# Shaping a minibinder for a PadR family regulator

The target, a PadR family transcriptional regulator from a Microthrixaceae bacterium: MTQEEPGAPRRGAGRRGPGGHGGGRGGGPRRGGGRGRRGGARRGDARLAALTLLAEEPMHGYQIMNELADRTNGVWQPSPGSIYPILQQLTDEGLVACEKSEGRKVFSLTSDGEQAVAELQSDTPVWEQFIGTGDRVDLRTEVGSLAAAAKQVGMIGTTEQAAKAAEVIVEARKRLYQLLAE

The starting 73-residue minibinder: PSEEEIKRLQEEQLRALIERIRRRRRRRGEDDREGEFEIEFLEDLLADLAAMPYEEFMDANPYYYAYLLELQQ

Computed backbone of the complex, before any changes:
Amino acid sequence: MTQEEPGAPRRGAGRRGPGGHGGGRGGGPRRGGGRGRRGGARRGDARLAALTLLAEEPMHGYQIMNELADRTNGVWQPSPGSIYPILQQLTDEGLVACEKSEGRKVFSLTSDGEQAVAELQSDTPVWEQFIGTGDRVDLRTEVGSLAAAAKQVGMIGTTEQAAKAAEVIVEARKRLYQLLAE
Amino acid sequence: PSEEEIKRLQEEQLRALIERIRRRRRRRGEDDREGEFEIEFLEDLLADLAAMPYEEFMDANPYYYAYLLELQQ
């Protein structure tokens, strides 16, 4: 049933999952169990999202990532490790083509890809499931960006810059608590 | 530091990350398909960073630090 054709990848006798003991990165206890929206998108969702975006216009791979993040207000931030393999798979399936334009790979739908998008039963883009029901601001993206910026200052900043960054973060935390007390 | 200096430091960081991934790929050979995709992504970011002022780059790439943090893990 998963019979290998010439040139196809090996069936992957290793598809029994990554390592047994130790669990690798996917099983680590330091991740909060994957309940966050960042890890909530299914593989099929990313595939449909890429096709839908490319139906609007050709894009680089990182533009697809940025568009998904922008359209979901940061709730869905796909990684290169998720998007680029999907683009490769869609290319291998003949639904997407890749051409270099000005030294960068630009992805676009083939005729088969356009037909696949036209056959979708829903007019609602798949990423809309990740947008909140109201105008509620999602603070998770902002907190993540702040954490990354703080890490950058700590890694390449001077001792004095790191101390000032700590003061900024402490003051921000105090002001947030003040908002709740108003 | 000036915006130009911050931009240069970011370019150096991106290039260092690319080189780290290239070293990993040389050790692992063709088993590191993820590294190939990561390098492609980082080279696209370098092209944008080189093409515009740093403030415009950050406005166009609001998730930049989050992506870097993920790749450094």

The binder's second helix lies against target Tyr62, Met65, Pro80, Tyr84 and Pro85, with acidic side chains reaching target Arg104 and Lys105. Its fourth helix spans target Met65, Ala69 and Ala148, while its first meets target Gln152 and Ile156.

Every structure and binding effect here is computed, not measured. Each variant is compared with the incumbent, the best design so far.

## Gln13His + Glu40Gln

Binder Gln13 hydrogen-bonds to target Gln152, while Glu40 rests on target Tyr84 and forms a salt bridge with Lys105. What follows from swapping both?

The variant ranks about level, so the incumbent stays. His13 finds no lasting partner, and Gln40 keeps only target Tyr84. A new hydrogen bond from binder Tyr63 to target Asp70 may offset the losses.

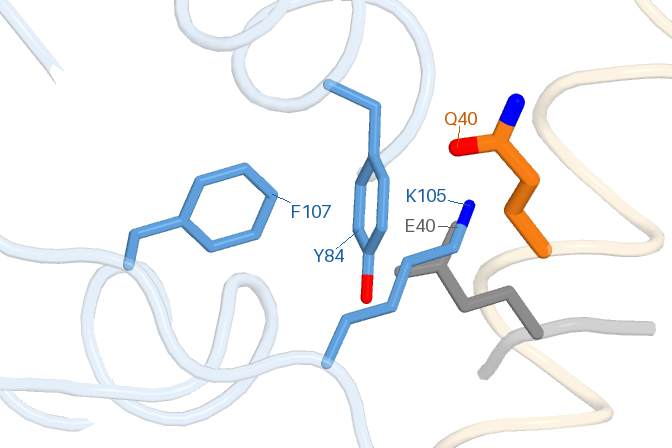
Glu40Gln beside target Tyr84, Lys105 and Phe107, with the old side chain gray, the new one orange and target residues blue. Only one of the repeated predictions is pictured each time, with dashes for its possible hydrogen bonds; only those that persist from model to model count as bonds in the text.

## Asp44Met + Asn61Ser

Binder Asp44 touches target Tyr62 and hydrogen-bonds to Tyr84; binder Asn61 hydrogen-bonds to target Asn66. How do methionine and serine compare?

The ranking hardly moves, and neither swap is kept. The binder docks differently, with Met44 against target Tyr84 and Lys105 and Ser61 grazing Gln152. This arrangement may compensate for the missing bonds.

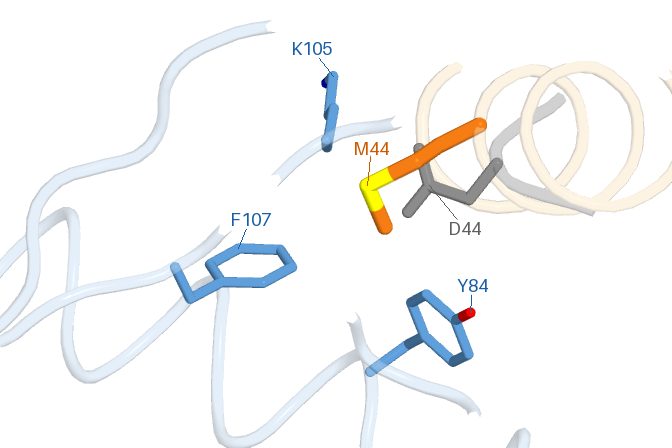
Asp44Met near target Tyr84, Lys105 and Phe107, with the old binder laid onto the new pose.

## Phe41Leu + Leu69Tyr + Gln72Arg

Binder Phe41 nestles among target Tyr62, Met65, Pro80 and Tyr84. Binder Leu69 grazes target Ala148, and Gln72 has no regular partner. What do these swaps do?

They rank lower and are dropped. No reliable binding arrangement emerges. Leucine may fill the aromatic ring's space poorly, though the other swaps could contribute.

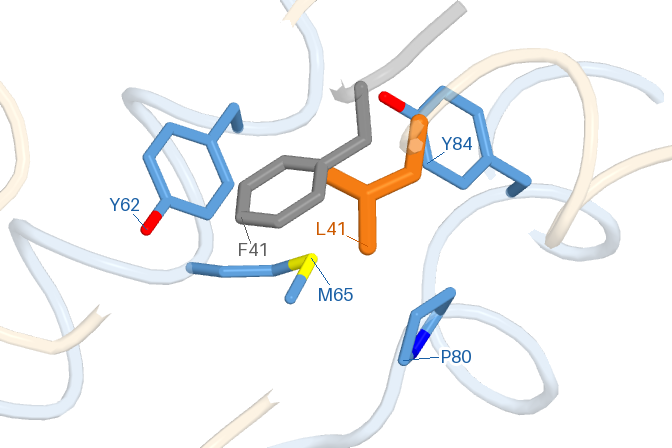
Phe41Leu among target Tyr62, Met65, Pro80 and Tyr84.

## Asp44Gly

Binder Asp44 still bridges target Tyr62 and Tyr84. What happens without its side chain?

The variant ranks lower and is discarded, its placement on the target uncertain. Glycine probably costs both contact and helix stability, whereas methionine still offered bulk and favors helices.

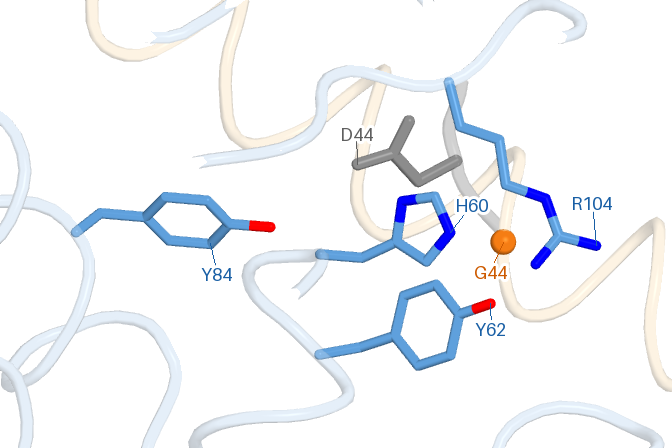
Asp44Gly near target His60, Tyr62, Tyr84 and Arg104.

## Tyr67Trp

Binder Tyr67 leans on target Met65. How does a larger ring fare?

Tryptophan ranks higher and joins the incumbent. It covers target Tyr62 and Asn66 as well as Met65, and the shifted binder gains a hydrogen bond from its Tyr63 to target Asp70. The broader ring likely buries more surface.

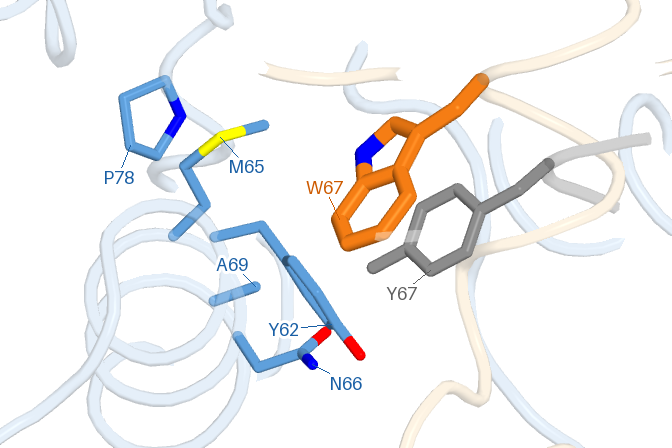
Tyr67Trp beside target Tyr62, Met65, Asn66, Ala69 and Pro78.

## Gln10Glu + Leu45Thr + Tyr65Trp

Binder Gln10 brushes target Gln152, Leu45 meets target Tyr62, and Tyr65 lies against target Ala148 and Gln152. Where does this combination land?

It ranks far lower, with no dependable docking, and is set aside. Tryptophan might crowd the target helix, or threonine might weaken the binder's own; the causes cannot be separated.

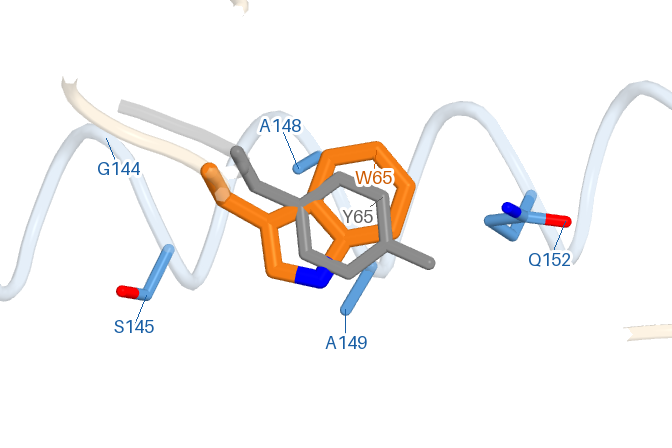
Tyr65Trp facing target Gly144, Ser145, Ala148, Ala149 and Gln152.

## Phe37Gly + Tyr65Phe

Binder Phe37 covers target Tyr84 and Pro85, and Tyr65 still meets target Ala148 and Gln152. What comes of trimming both?

The pair ranks higher and is carried forward. Gly37 only skims target Pro80 and Tyr84, Phe65 retains Ala148, and binder Glu34 now reaches target Gly81. Removing bulk may let the second helix settle, and phenylalanine may suit the nonpolar alanine, but neither swap is tested alone.

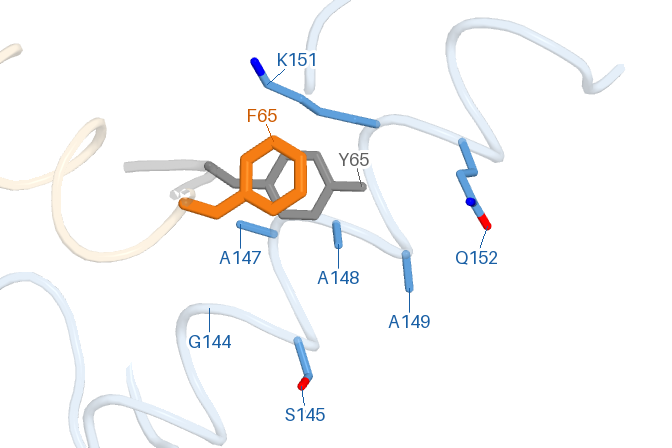
Tyr65Phe facing target Ala148, Ala149, Lys151 and Gln152.

## Asn61Gln

Binder Asn61 touches target Tyr62 and hydrogen-bonds to Asn66. Does an extra methylene matter?

The variant ranks far lower, leaving the incumbent unchanged. Gln61 merely brushes target Gln152, and binder Asp44 and Asp48 lose target Tyr62. Serine also gave up the Asn66 bond, yet tied alongside Asp44Met, so the cost may lie in how the whole binder shifts.

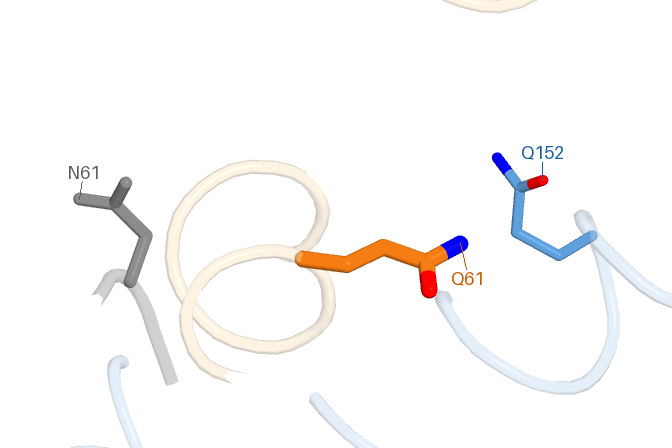
Asn61Gln near target Gln152, with the old binder laid onto the new pose.

## Arg33Pro + Phe41Tyr

Binder Arg33 grazes target Pro85, while Phe41 sits among target Tyr62, Met65, Pro80 and Tyr84. What do proline and an added hydroxyl bring?

Together they rank higher, making a new incumbent. Pro33 rests on target Pro85, and Tyr41 keeps the same neighbors. Binder Trp67 trades target Tyr62 and Asn66 for Pro78, Ser79 and Pro80. Proline may steady the start of its helix, though the credit could belong to either swap.

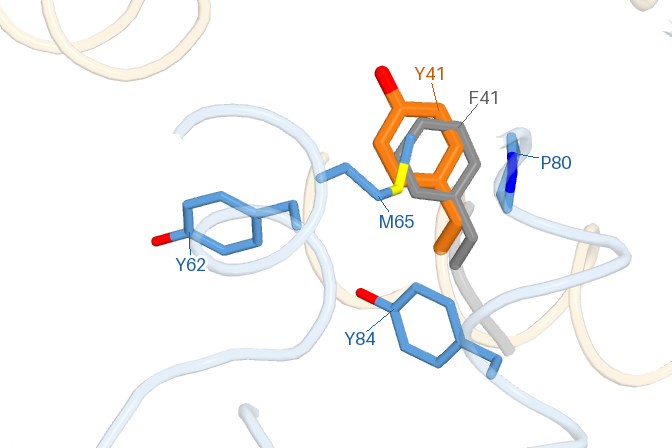
Phe41Tyr among target Tyr62, Met65, Pro80 and Tyr84.

## Ala47Gln + Pro62Ser + Gln73Leu

Binder Ala47 sits against target Arg104, Pro62 skims target Asn66, and Gln73 has no settled contact. How does this set compare?

It ranks far lower and is not retained. Gln47 loses target Arg104, Ser62 grazes target Thr141, and Leu73 stays unengaged. Binder Tyr63 also leaves target Asn66 and Ala69, perhaps because the preceding loop loosens without proline.

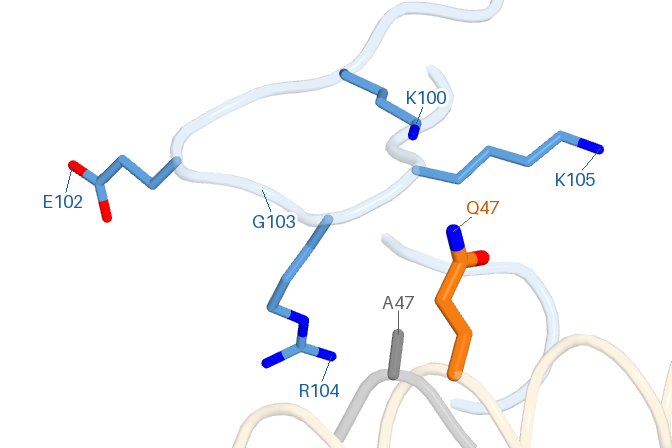
Ala47Gln near target Glu102, Gly103, Arg104 and Lys105.

## Ala66Ile

Binder Ala66 has no consistent target partner. What does a branched side chain do here?

Isoleucine ranks lower, so alanine stays. Ile66 reaches target Gly144 and the binder shifts, suggesting that the added contact disturbs the fit.

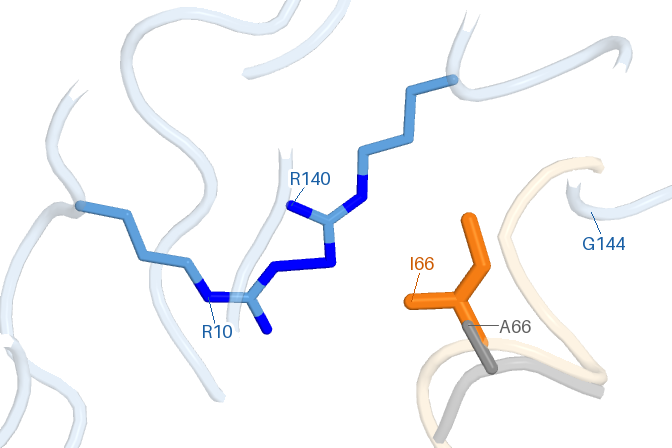
Ala66Ile near target Arg10, Arg140 and Gly144.

## Leu69Gln + Gln72Leu

Neither binder Leu69 nor Gln72 holds on to the target. Does exchanging them register?

The exchange ranks lower and is dropped. The binder moves, but both positions remain unengaged, so their contacts do not explain the result.

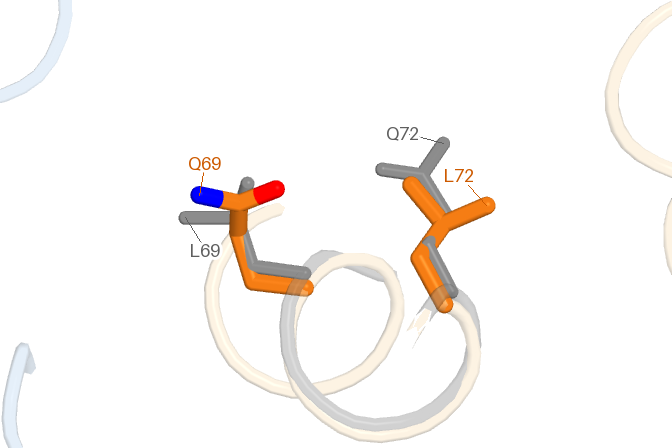
Leu69Gln + Gln72Leu, with the old binder laid onto the new pose and no target residue close enough to draw.

## Leu45Met + Asp48Val + Leu69Gln

Binder Leu45 and Leu69 currently lack stable target contacts. Asp48 touches target Tyr62 and Arg104, forming a hydrogen bond and a salt bridge respectively. What is the effect of replacing all three?

This variant ranks higher and becomes the incumbent. Met45 reaches target Tyr62, Val48 lies against Tyr62 and Arg104, and Gln69 remains free. Binder Trp67 gains a hydrogen bond to target Pro78's backbone. Nonpolar cover around target Tyr62 plausibly outweighs the lost polar bonds, though no swap is isolated.

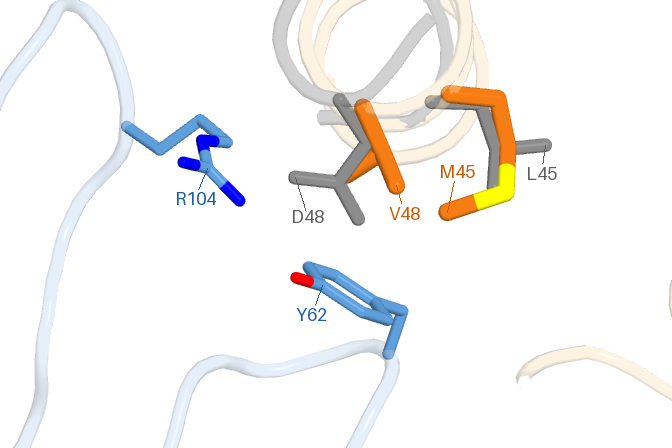
Leu45Met + Asp48Val beside target Tyr62 and Arg104.

## Asp44Glu + Ala66Ile

Binder Asp44 touches target Tyr62 and hydrogen-bonds to Tyr84, while Ala66 brushes target Gln77. What happens when both grow?

The pair ranks lower, and the incumbent stands. Glu44 adds a hydrogen bond to target Tyr62's backbone, and Ile66 meets target Gly144 and Ser145, but binder Pro33 loses target Pro85 and Val48 loses Arg104. Isoleucine ranked lower alone, so glutamate need not be responsible.

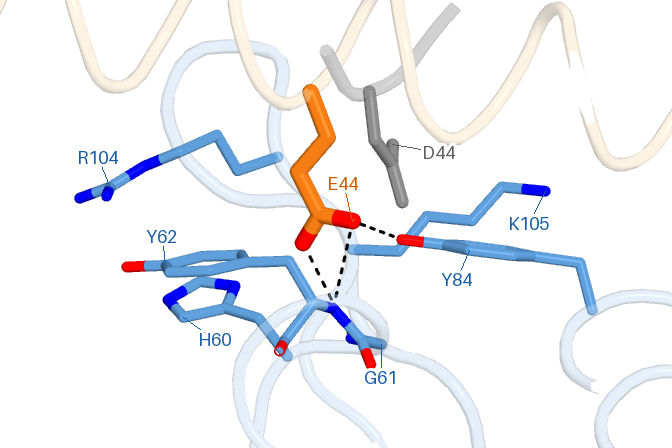
Asp44Glu near target Tyr62, Tyr84, Arg104 and Lys105.

## Leu9Met + Ala60Lys

Binder Leu9 rests against target Ile156, and Ala60 skims target Asn66. How do longer side chains fare?

The two designs rank about equally, and the swaps are not adopted. Met9 keeps target Ile156, while Lys60 hydrogen-bonds to target Asn66 through its backbone, which requires no particular side chain.

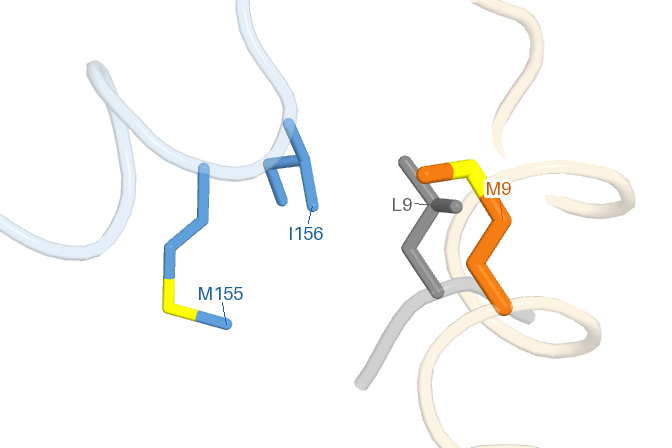
Leu9Met beside target Met155 and Ile156.

## What this target wants

The best design combines Arg33Pro + Phe37Gly + Phe41Tyr + Leu45Met + Asp48Val + Tyr65Phe + Tyr67Trp + Leu69Gln. It ranks far higher than the start, with a confidently predicted interface.

Its sequence: PSEEEIKRLQEEQLRALIERIRRRRRRRGEDDPEGEGEIEYLEDMLAVLAAMPYEEFMDANPYYFAWLQELQQ

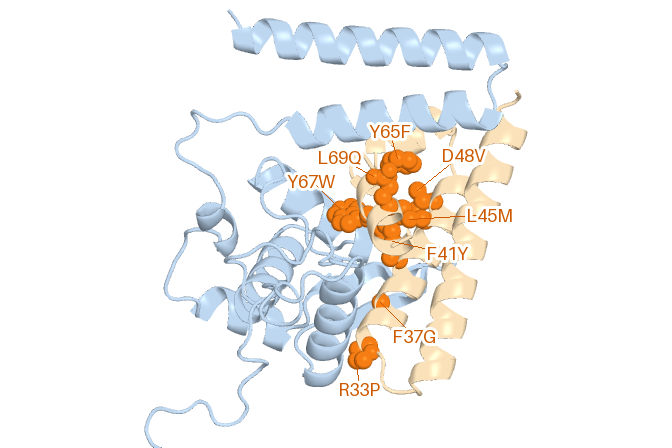
The final complex, with the target pale blue, the binder pale orange and side chains that differ from the start as orange spheres.

The predictions favor an aromatic core: binder Tyr41 among target Tyr62, Met65, Pro80 and Tyr84, and a broad Trp67 across target Met65 and Pro80. Nonpolar side chains surround it, with binder Met45 and Val48 at target Tyr62, Phe65 at target Ala148, Pro33 at target Pro85 and Leu9 at target Ile156. Small residues suit binder positions 47 and 66, and 37 can be glycine.

The favored polar links join binder Asp44 to target Tyr84, Asn61 to target Asn66, Tyr63 to target Asp70 and, perhaps less critically, Glu40 to target Lys105.

The predictions argue against glycine at binder position 44, glutamine at 61 and isoleucine at 66. Leucine at 41, tryptophan at 65 and serine at 62 are also suspect, though each appears only alongside other swaps.